# Minibinder mutations against a Facklamia protein involved in ribonucleotide reduction

The target was a Facklamia protein involved in ribonucleotide reduction, possibly a single domain of it, and the binder was a 64-residue minibinder.

Target sequence: MLAIVFISLTGQTRRFVEKLSADQQLEIDDRNCDVTMKQPFLLIVPTYQEIVRELVDDFLAVEGNLEKCRGIVGAGNLNFAQLFCFTAKDISRDYRIPLIHQIEFQGNETDVSYIKEVMRNG

Starting design: PTRSERIREIRELGEKLLKILKELFAKEKSGEISAEELQARLAELDAKTPNKGAFQESANIARQ

Computed backbone of the complex, before any changes:
Amino acid sequence: MLAIVFISLTGQTRRFVEKLSADQQLEIDDRNCDVTMKQPFLLIVPTYQEIVRELVDDFLAVEGNLEKCRGIVGAGNLNFAQLFCFTAKDISRDYRIPLIHQIEFQGNETDVSYIKEVMRNG
Amino acid sequence: PTRSERIREIRELGEKLLKILKELFAKEKSGEISAEELQARLAELDAKTPNKGAFQESANIARQ
């Protein structure tokens, strides 16, 4: 069962993660982005220009974390059009981590069901 | 500012925006302002808001 690592600034991403009812989850911010993961995980990130990417870069630089990251989920706003989920897309491209799903804001029940299945099979 | 301060500022901005946006949506729903006036006020608030992620997320929350 994959763990969930996530970032939430205004709470929308956290609302989605709460729906997943993960056995193991870690919300990272500036004070704890240096935590070593003990198991494989999905990384779930909102879309912000700089701050989210900075935290992710520090987190994946911790030895062992990059190789345990099995996928990225992006949370975004469709009003950004072609910039939808650009933070997750940029991370996926730069680190060569699969972008497995994209949700708008807190996601819907189809999003929840899909990610729960990925967590079980991962 | 430090990264912790930048994160705190984004969270505080989101909370402030949520309060304002809930009021605006409620006024439009009650008919106190028109849909056109609502859109004008949203555009003004958006233009004044330094963090577009916080604005967009707070607007979505307020609409729920």

The site combined exposed hydrophobic and aromatic target residues (L9, Y48, I51, L55, F105) with acidic ones (E27, D30, E50, E54, D58) and a polar stretch around T10, Q12 and R15. Binder helix 1 lay against L9, I51, L55 and the acids, while helix 3 and its neighboring loops covered Y48, Q12, N77 and F105.

Every structure and outcome here reflects how a predictive model saw the interface, and none was measured in a laboratory. Each design added mutations to the best design so far and was compared with it. Mutations always refer to the binder.

## 1. R11A and G53R

R11A with G53R was predicted to be deleterious, and the starting design was retained. Binder R11, in helix 1, had hydrogen-bonded to the backbone of target S8 and L9, rested against L9 and formed a salt bridge with E27, despite the nearby positive charge of R14. Alanine could supply none of those polar interactions. In helix 3, arginine added bulk where glycine had only grazed target T47 and Y48. No reliable complex emerged, so either mutation could have been responsible.

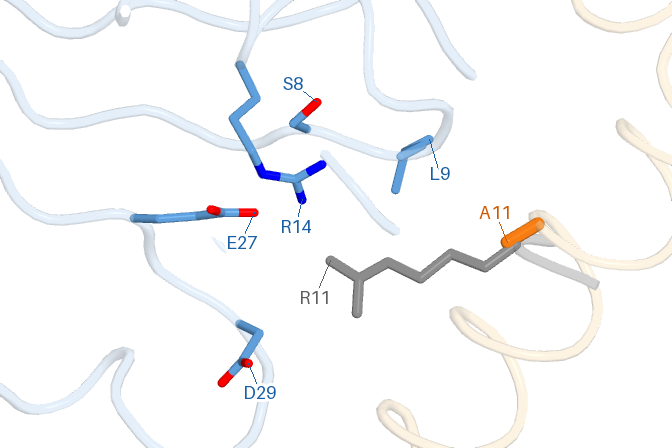
R11A near target S8, L9, R14, E27 and D29, with the old side chain in gray, the new one in orange and target residues in blue. Here and below, any dashes link polar atoms that lie close in one sampled model; the discussion ignores those that don't recur across predictions.

## 2. R11N, G53A and I61L

The combination of R11N, G53A and I61L was disfavored by the calculation and dropped. Asparagine can donate hydrogen bonds, but lacks arginine's charge and reach, which may have mattered at the target's S8–L9 loop. The helix 3 changes were modest: a methyl group added beside target Y48, and a reshaped side chain where I61 had met target Q12 and R15. The binder's placement was too uncertain to separate these effects.

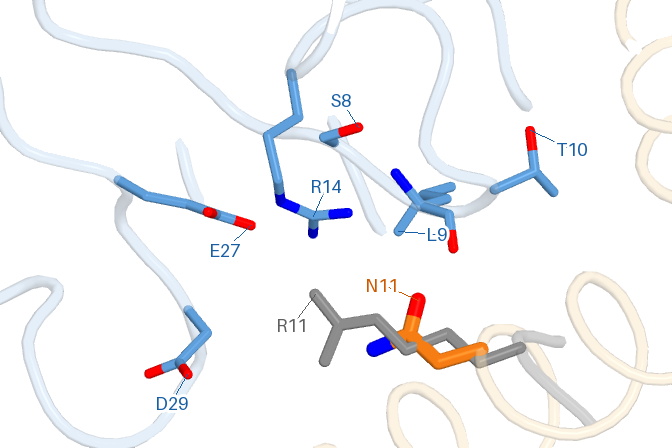
R11N beside target S8, L9, T10, R14, E27 and D29.

## 3. N51S and E57T

Pairing N51S with E57T was predicted to be deleterious, leaving the starting design in place. Binder N51, in the loop before helix 3, had leaned on target Y48. Binder E57 had hydrogen-bonded to target T10 and Y48 while lying against Q12, Y48 and F105. Both replacements were shorter, and threonine may have been unable to span T10 and Y48, although there was no dependable pose in which to check.

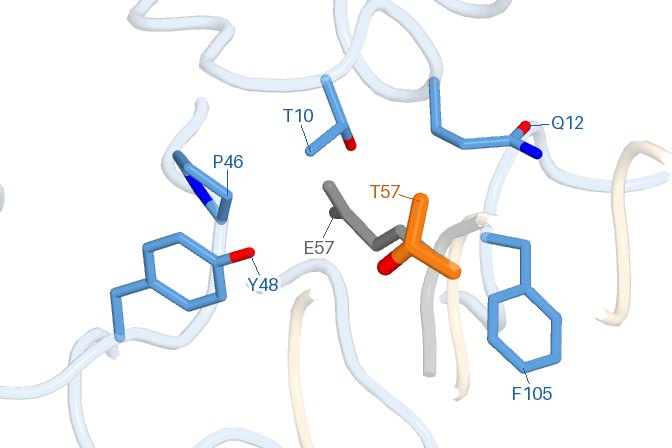
E57T among target T10, Q12, P46, Y48 and F105.

## 4. I7L and R11A

I7L and R11A together were disfavored by the calculation and were not kept. Binder I7, in helix 1, had sat against target D30, I51 and L55. Leucine preserved its hydrophobicity but moved the branch point, while alanine removed R11's hydrogen-bonding group. The model could not place this binder with confidence. R11A had now appeared in two disfavored designs, casting suspicion on it without clearing I7L.

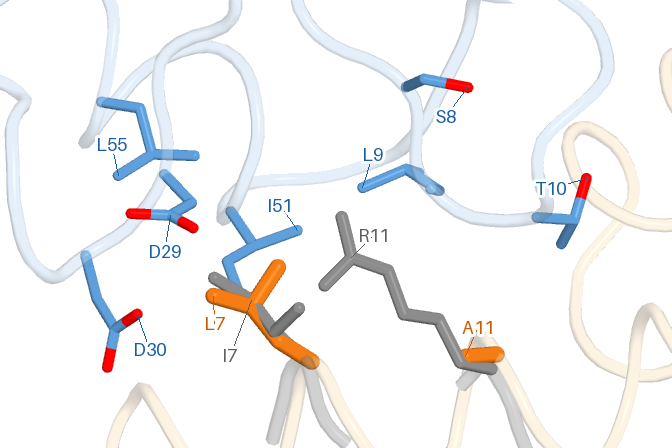
I7L and R11A with target S8, L9, T10, D29, D30, I51 and L55.

## 5. K29R and N51E

K29R with N51E was predicted to be strongly beneficial, and this became the best design so far. Binder E51 kept asparagine's contact with target Y48 and added a hydrogen bond to the backbone of Q49, plausibly through its longer reach. Elsewhere, binder I10 gained contact with target I51 and binder E57 with target T10, while R11 lost its salt bridge to target E27.

Binder position 29, in helix 1, had no consistent contact with the target as either lysine or arginine. N51E therefore offered the more direct explanation, but it was not tested alone.

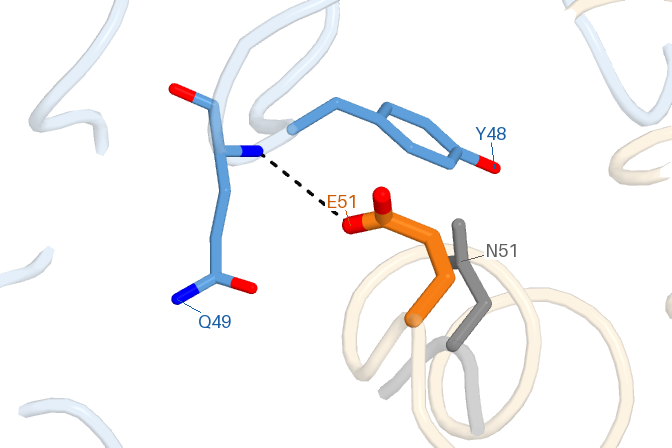
N51E next to target Y48 and Q49.

## 6. A54N and E57D

A54N plus E57D was strongly disfavored by the calculation, so design 5 stood. Asparagine put a polar amide in helix 3 where alanine had just brushed target Y48. Aspartate kept the charge of E57 but shortened a side chain that had both bonded to and lain against target T10 and Y48. Either could have disturbed the fit around the tyrosine, though no credible pose was available to show it.

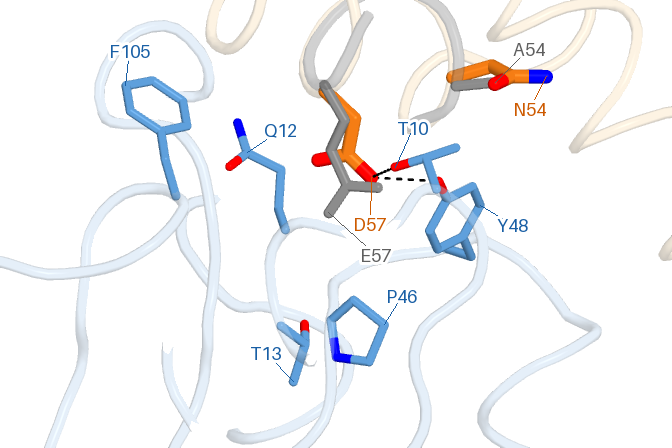
E57D and A54N near target T10, Q12, T13, P46, Y48 and F105.

## 7. G53F and N60D

The G53F and N60D design was predicted to be deleterious and was set aside. Phenylalanine settled against target T47, Y48 and F80, and D60, in helix 3, preserved asparagine's hydrogen bond to target Q12 and contact with F105. Binder R11 even regained its salt bridge with target E27. However, binder E51 lost its bond to the target Q49 backbone, and binder I10 lost contact with target I51. The ring may have shifted the binder, trading established contacts for new ones, although a cost from D60's charge could not be excluded.

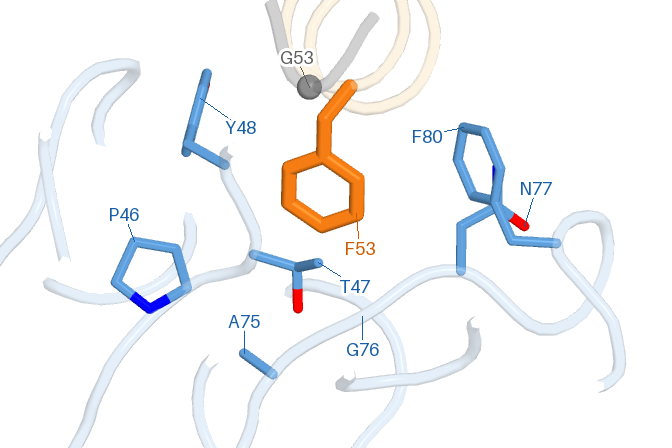
G53F with target P46, T47, Y48, A75, G76, N77 and F80.

## 8. Q56S and I61L

The calculation favored Q56S with I61L, and both helix 3 mutations were carried forward. In design 5, binder Q56 had touched target N77 and F80 without a hydrogen bond. The shorter serine kept those contacts and bonded to N77, suggesting that a small hydroxyl side chain fitted there. L61 met target Q12 just as isoleucine had, so the contacts did not reveal its contribution. Its presence here suggested that it had not been the main problem in design 2.

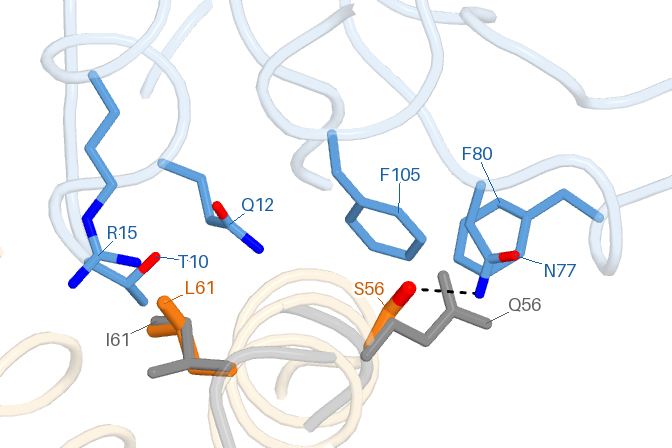
Q56S and I61L with target T10, Q12, R15, N77, F80 and F105.

## 9. S4W and I10H

S4W and I10H were jointly predicted to be strongly deleterious, and design 8 remained the best so far. In helix 1, binder S4 had hydrogen-bonded to target D30, and binder I10 had nestled among target L9, Y48 and I51. Tryptophan exchanged a small hydroxyl for a bulky ring, while histidine brought polarity into a hydrophobic patch. Both were plausible liabilities, and the complex could not be modelled reliably.

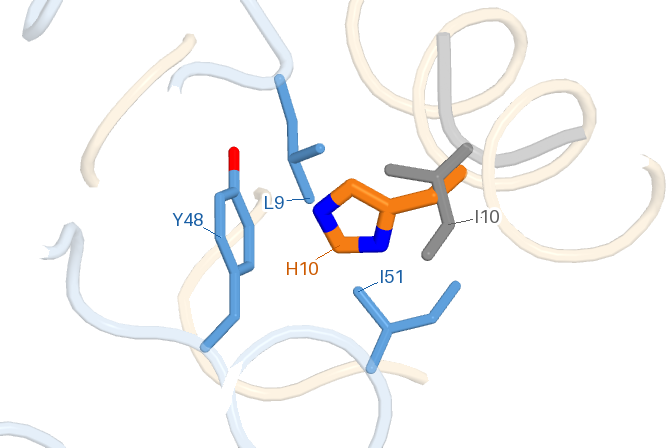
I10H beside target L9, Y48 and I51.

## 10. I10F and E51K

Introducing I10F and E51K was strongly disfavored by the calculation, and neither was adopted. Phenylalanine was hydrophobic, but may have been the wrong shape for the space beside target L9, Y48 and I51. Lysine reversed the charge at binder position 51 and, unlike glutamate, could not accept a hydrogen bond from the target backbone at Q49. With the pose unresolved, these explanations remained tentative.

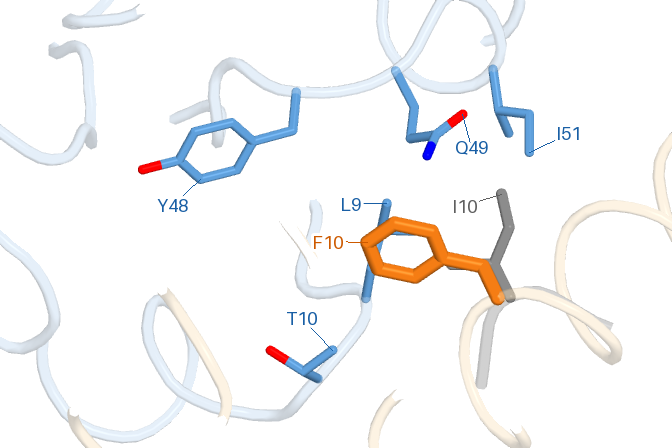
I10F near target L9, T10, Y48, Q49 and I51.

## 11. I7R and R11K

I7R combined with R11K was predicted to be strongly deleterious and was discarded. Although target D30 was nearby, arginine at binder position 7 also brought charge to the hydrophobic target residues I51 and L55. Lysine kept R11's charge but lacked the broad guanidinium group suited to bonding with the backbone of target S8 and L9. The prediction gave no trustworthy arrangement of the two chains.

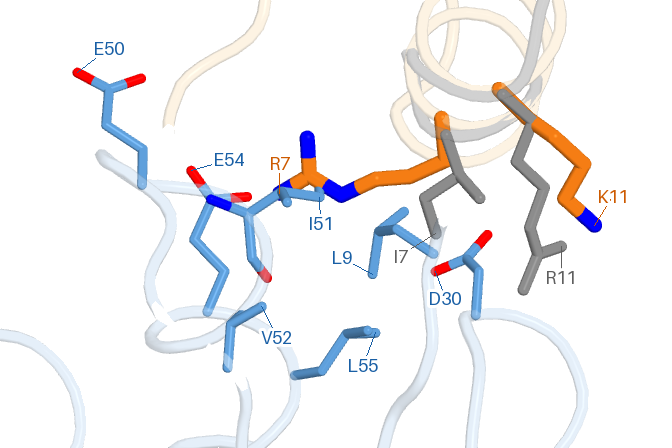
I7R and R11K, laid onto the earlier design's pose, with target L9, D30, E50, I51, V52, E54 and L55.

## 12. E57V and Q64E

For E57V with Q64E, the predicted effect was strongly deleterious, so design 8 stayed. Valine's side chain could not reproduce E57's hydrogen bonds to target T10 and Y48. At the binder's C-terminus, Q64 had bonded to target R15 and Q106. Glutamate might have paired with R15, but gave up the amide's ability to donate a hydrogen bond. No well-defined complex was obtained to distinguish the effects.

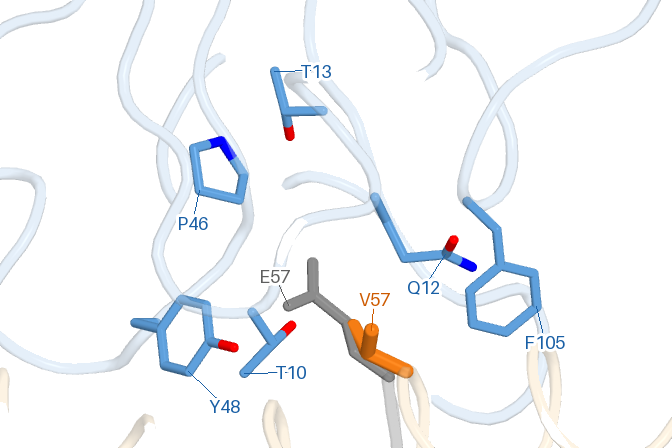
E57V among target T10, Q12, T13, P46, Y48 and F105.

## 13. S4A, L21F and A54V

Together, S4A, L21F and A54V were predicted to be beneficial, giving a new best design so far. Binder V54 pressed against target Y48, which alanine had scarcely reached, and this nonpolar contact may have helped. A4 gave up serine's hydrogen bonding to target D30, so that bonding appeared dispensable. Position 21, in helix 1, had no lasting target contact before or after.

Binder P50 gained a backbone hydrogen bond to target Q49, and L61 reached target R15. Meanwhile, binder I10 lost contact with target Y48, and E57 with target F105. No single mutation could be credited.

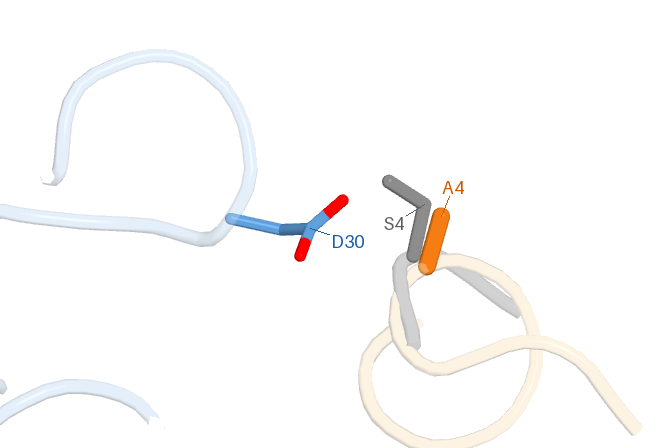
S4A next to target D30.

## 14. R11Q and G53L

R11Q with G53L was strongly disfavored by the calculation, and design 13 was retained. Binder R11 had by then been bonding to the target S8 backbone and forming a salt bridge with D29, whereas glutamine only skimmed L9. Leucine contacted target T47, Y48, F80 and F86.

Binder I10, S56 and Q64 gained interactions with target Y48, N77 and Q12, respectively. However, the binder lost R6's salt bridge to target E50, P50's bond to target Q49 and E51's contact with target Y48. As in design 7, bulk at position 53 accompanied a loosened binder loop.

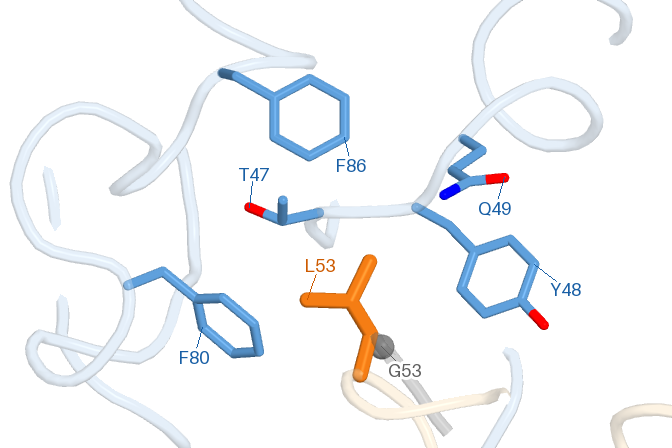
G53L beside target T47, Y48, Q49, F80 and F86.

## 15. I10L, R11W and E51V

The set of I10L, R11W and E51V was predicted to be strongly deleterious and went no further. Leucine reshaped the contact with target L9 and I51, tryptophan removed the charge paired with target D29, and valine removed the carboxylate beside target Q49. Added hydrophobicity probably could not replace those polar interactions, though the binder had no convincing pose to inspect.

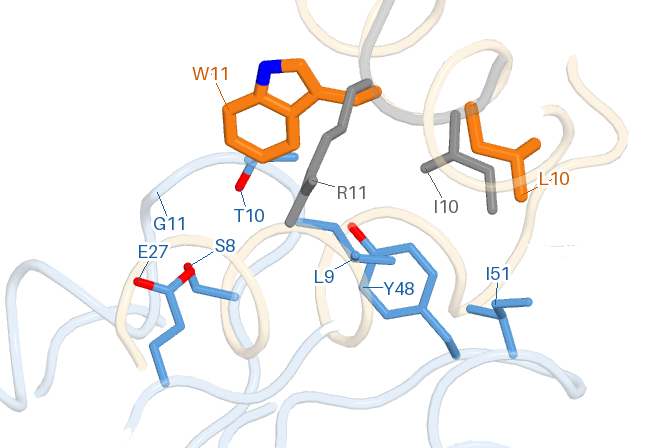
R11W and I10L, laid onto the earlier design's pose, with target S8, L9, T10, G11, E27, Y48 and I51.

## 16. G53D and E57D

G53D and E57D were strongly disfavored by the calculation, leaving design 13 in place. Binder D57 still hydrogen-bonded to target T10 and Y48 but no longer lay against the tyrosine, while D53 set a charge against target Y48 and F80. Binder S56 regained its bond to target N77, but I10 lost contact with target I51, P50 its bond to target Q49, and E51 its contact with target Y48. Keeping the hydrogen bonds at position 57 was not enough, perhaps because the surrounding packing also mattered.

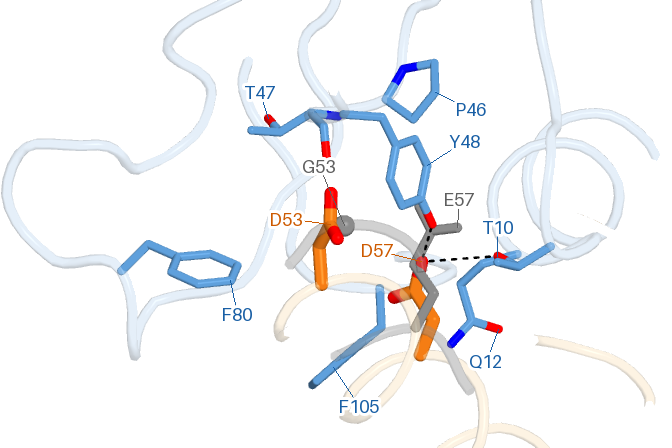
E57D and G53D with target T10, Q12, P46, T47, Y48, F80 and F105.

## 17. R11D, E51D and Q64M

R11D, E51D and Q64M in combination were predicted to be strongly deleterious and were rejected. D11 reversed the charge facing target D29, probably causing repulsion. D51 shortened the reach toward target Q49, and M64 removed the amide that had bonded to target R15 and Q106. The pose was too uncertain to apportion the loss.

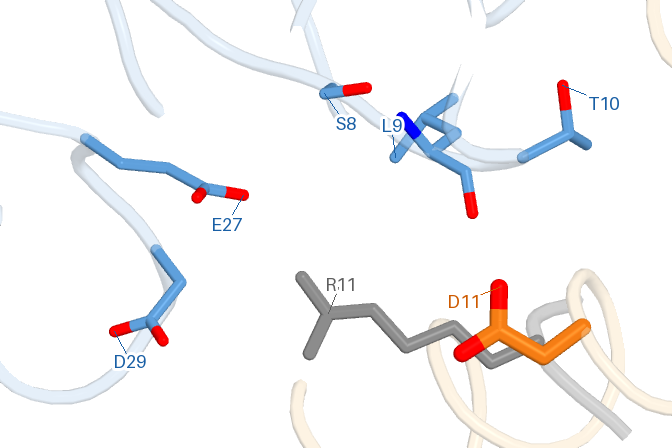
R11D near target S8, L9, T10, E27 and D29.

## The resulting design

Design 13 was the best overall, carrying S4A, L21F, K29R, N51E, A54V, Q56S and I61L. The calculation strongly favored it over the starting design and modelled its interface with confidence.

Final sequence: PTRAERIREIRELGEKLLKIFKELFAKERSGEISAEELQARLAELDAKTPEKGVFSESANLARQ

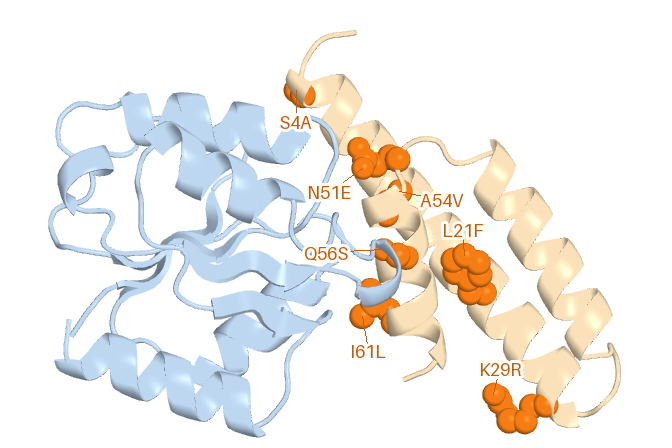
The whole final complex, with the target in pale blue, the binder in pale orange and side chains that differ from the start as orange spheres.

## What the predictions favored for this target

Mutations always came in groups, so these preferences were inferred. In binder helix 1, the predictions favored isoleucines at 7 and 10 against the target's L9, I51 and L55 patch, with arginines around them. R3 and R6, never varied, paired with target D30 and D58 and with E50 and E54, respectively. R11 engaged the target S8 backbone and a nearby acid, and every design replacing it was disfavored, even with lysine.

Around target Y48, the preferred binder had glutamate at 51 reaching the Q49 backbone, glycine at 53, a compact hydrophobic valine at 54, and glutamate at 57 bonding to T10 and Y48. Further along, binder S56 met target N77, L61 lay against target Q12 and R15, and the amides N60 and Q64 bonded to target Q12 and to R15 and Q106, respectively.

The predictions argued against replacing R11, putting charge at 7 or rings at 10, shortening or reversing the glutamates at 51 and 57, and filling position 53, even when doing so created new contacts.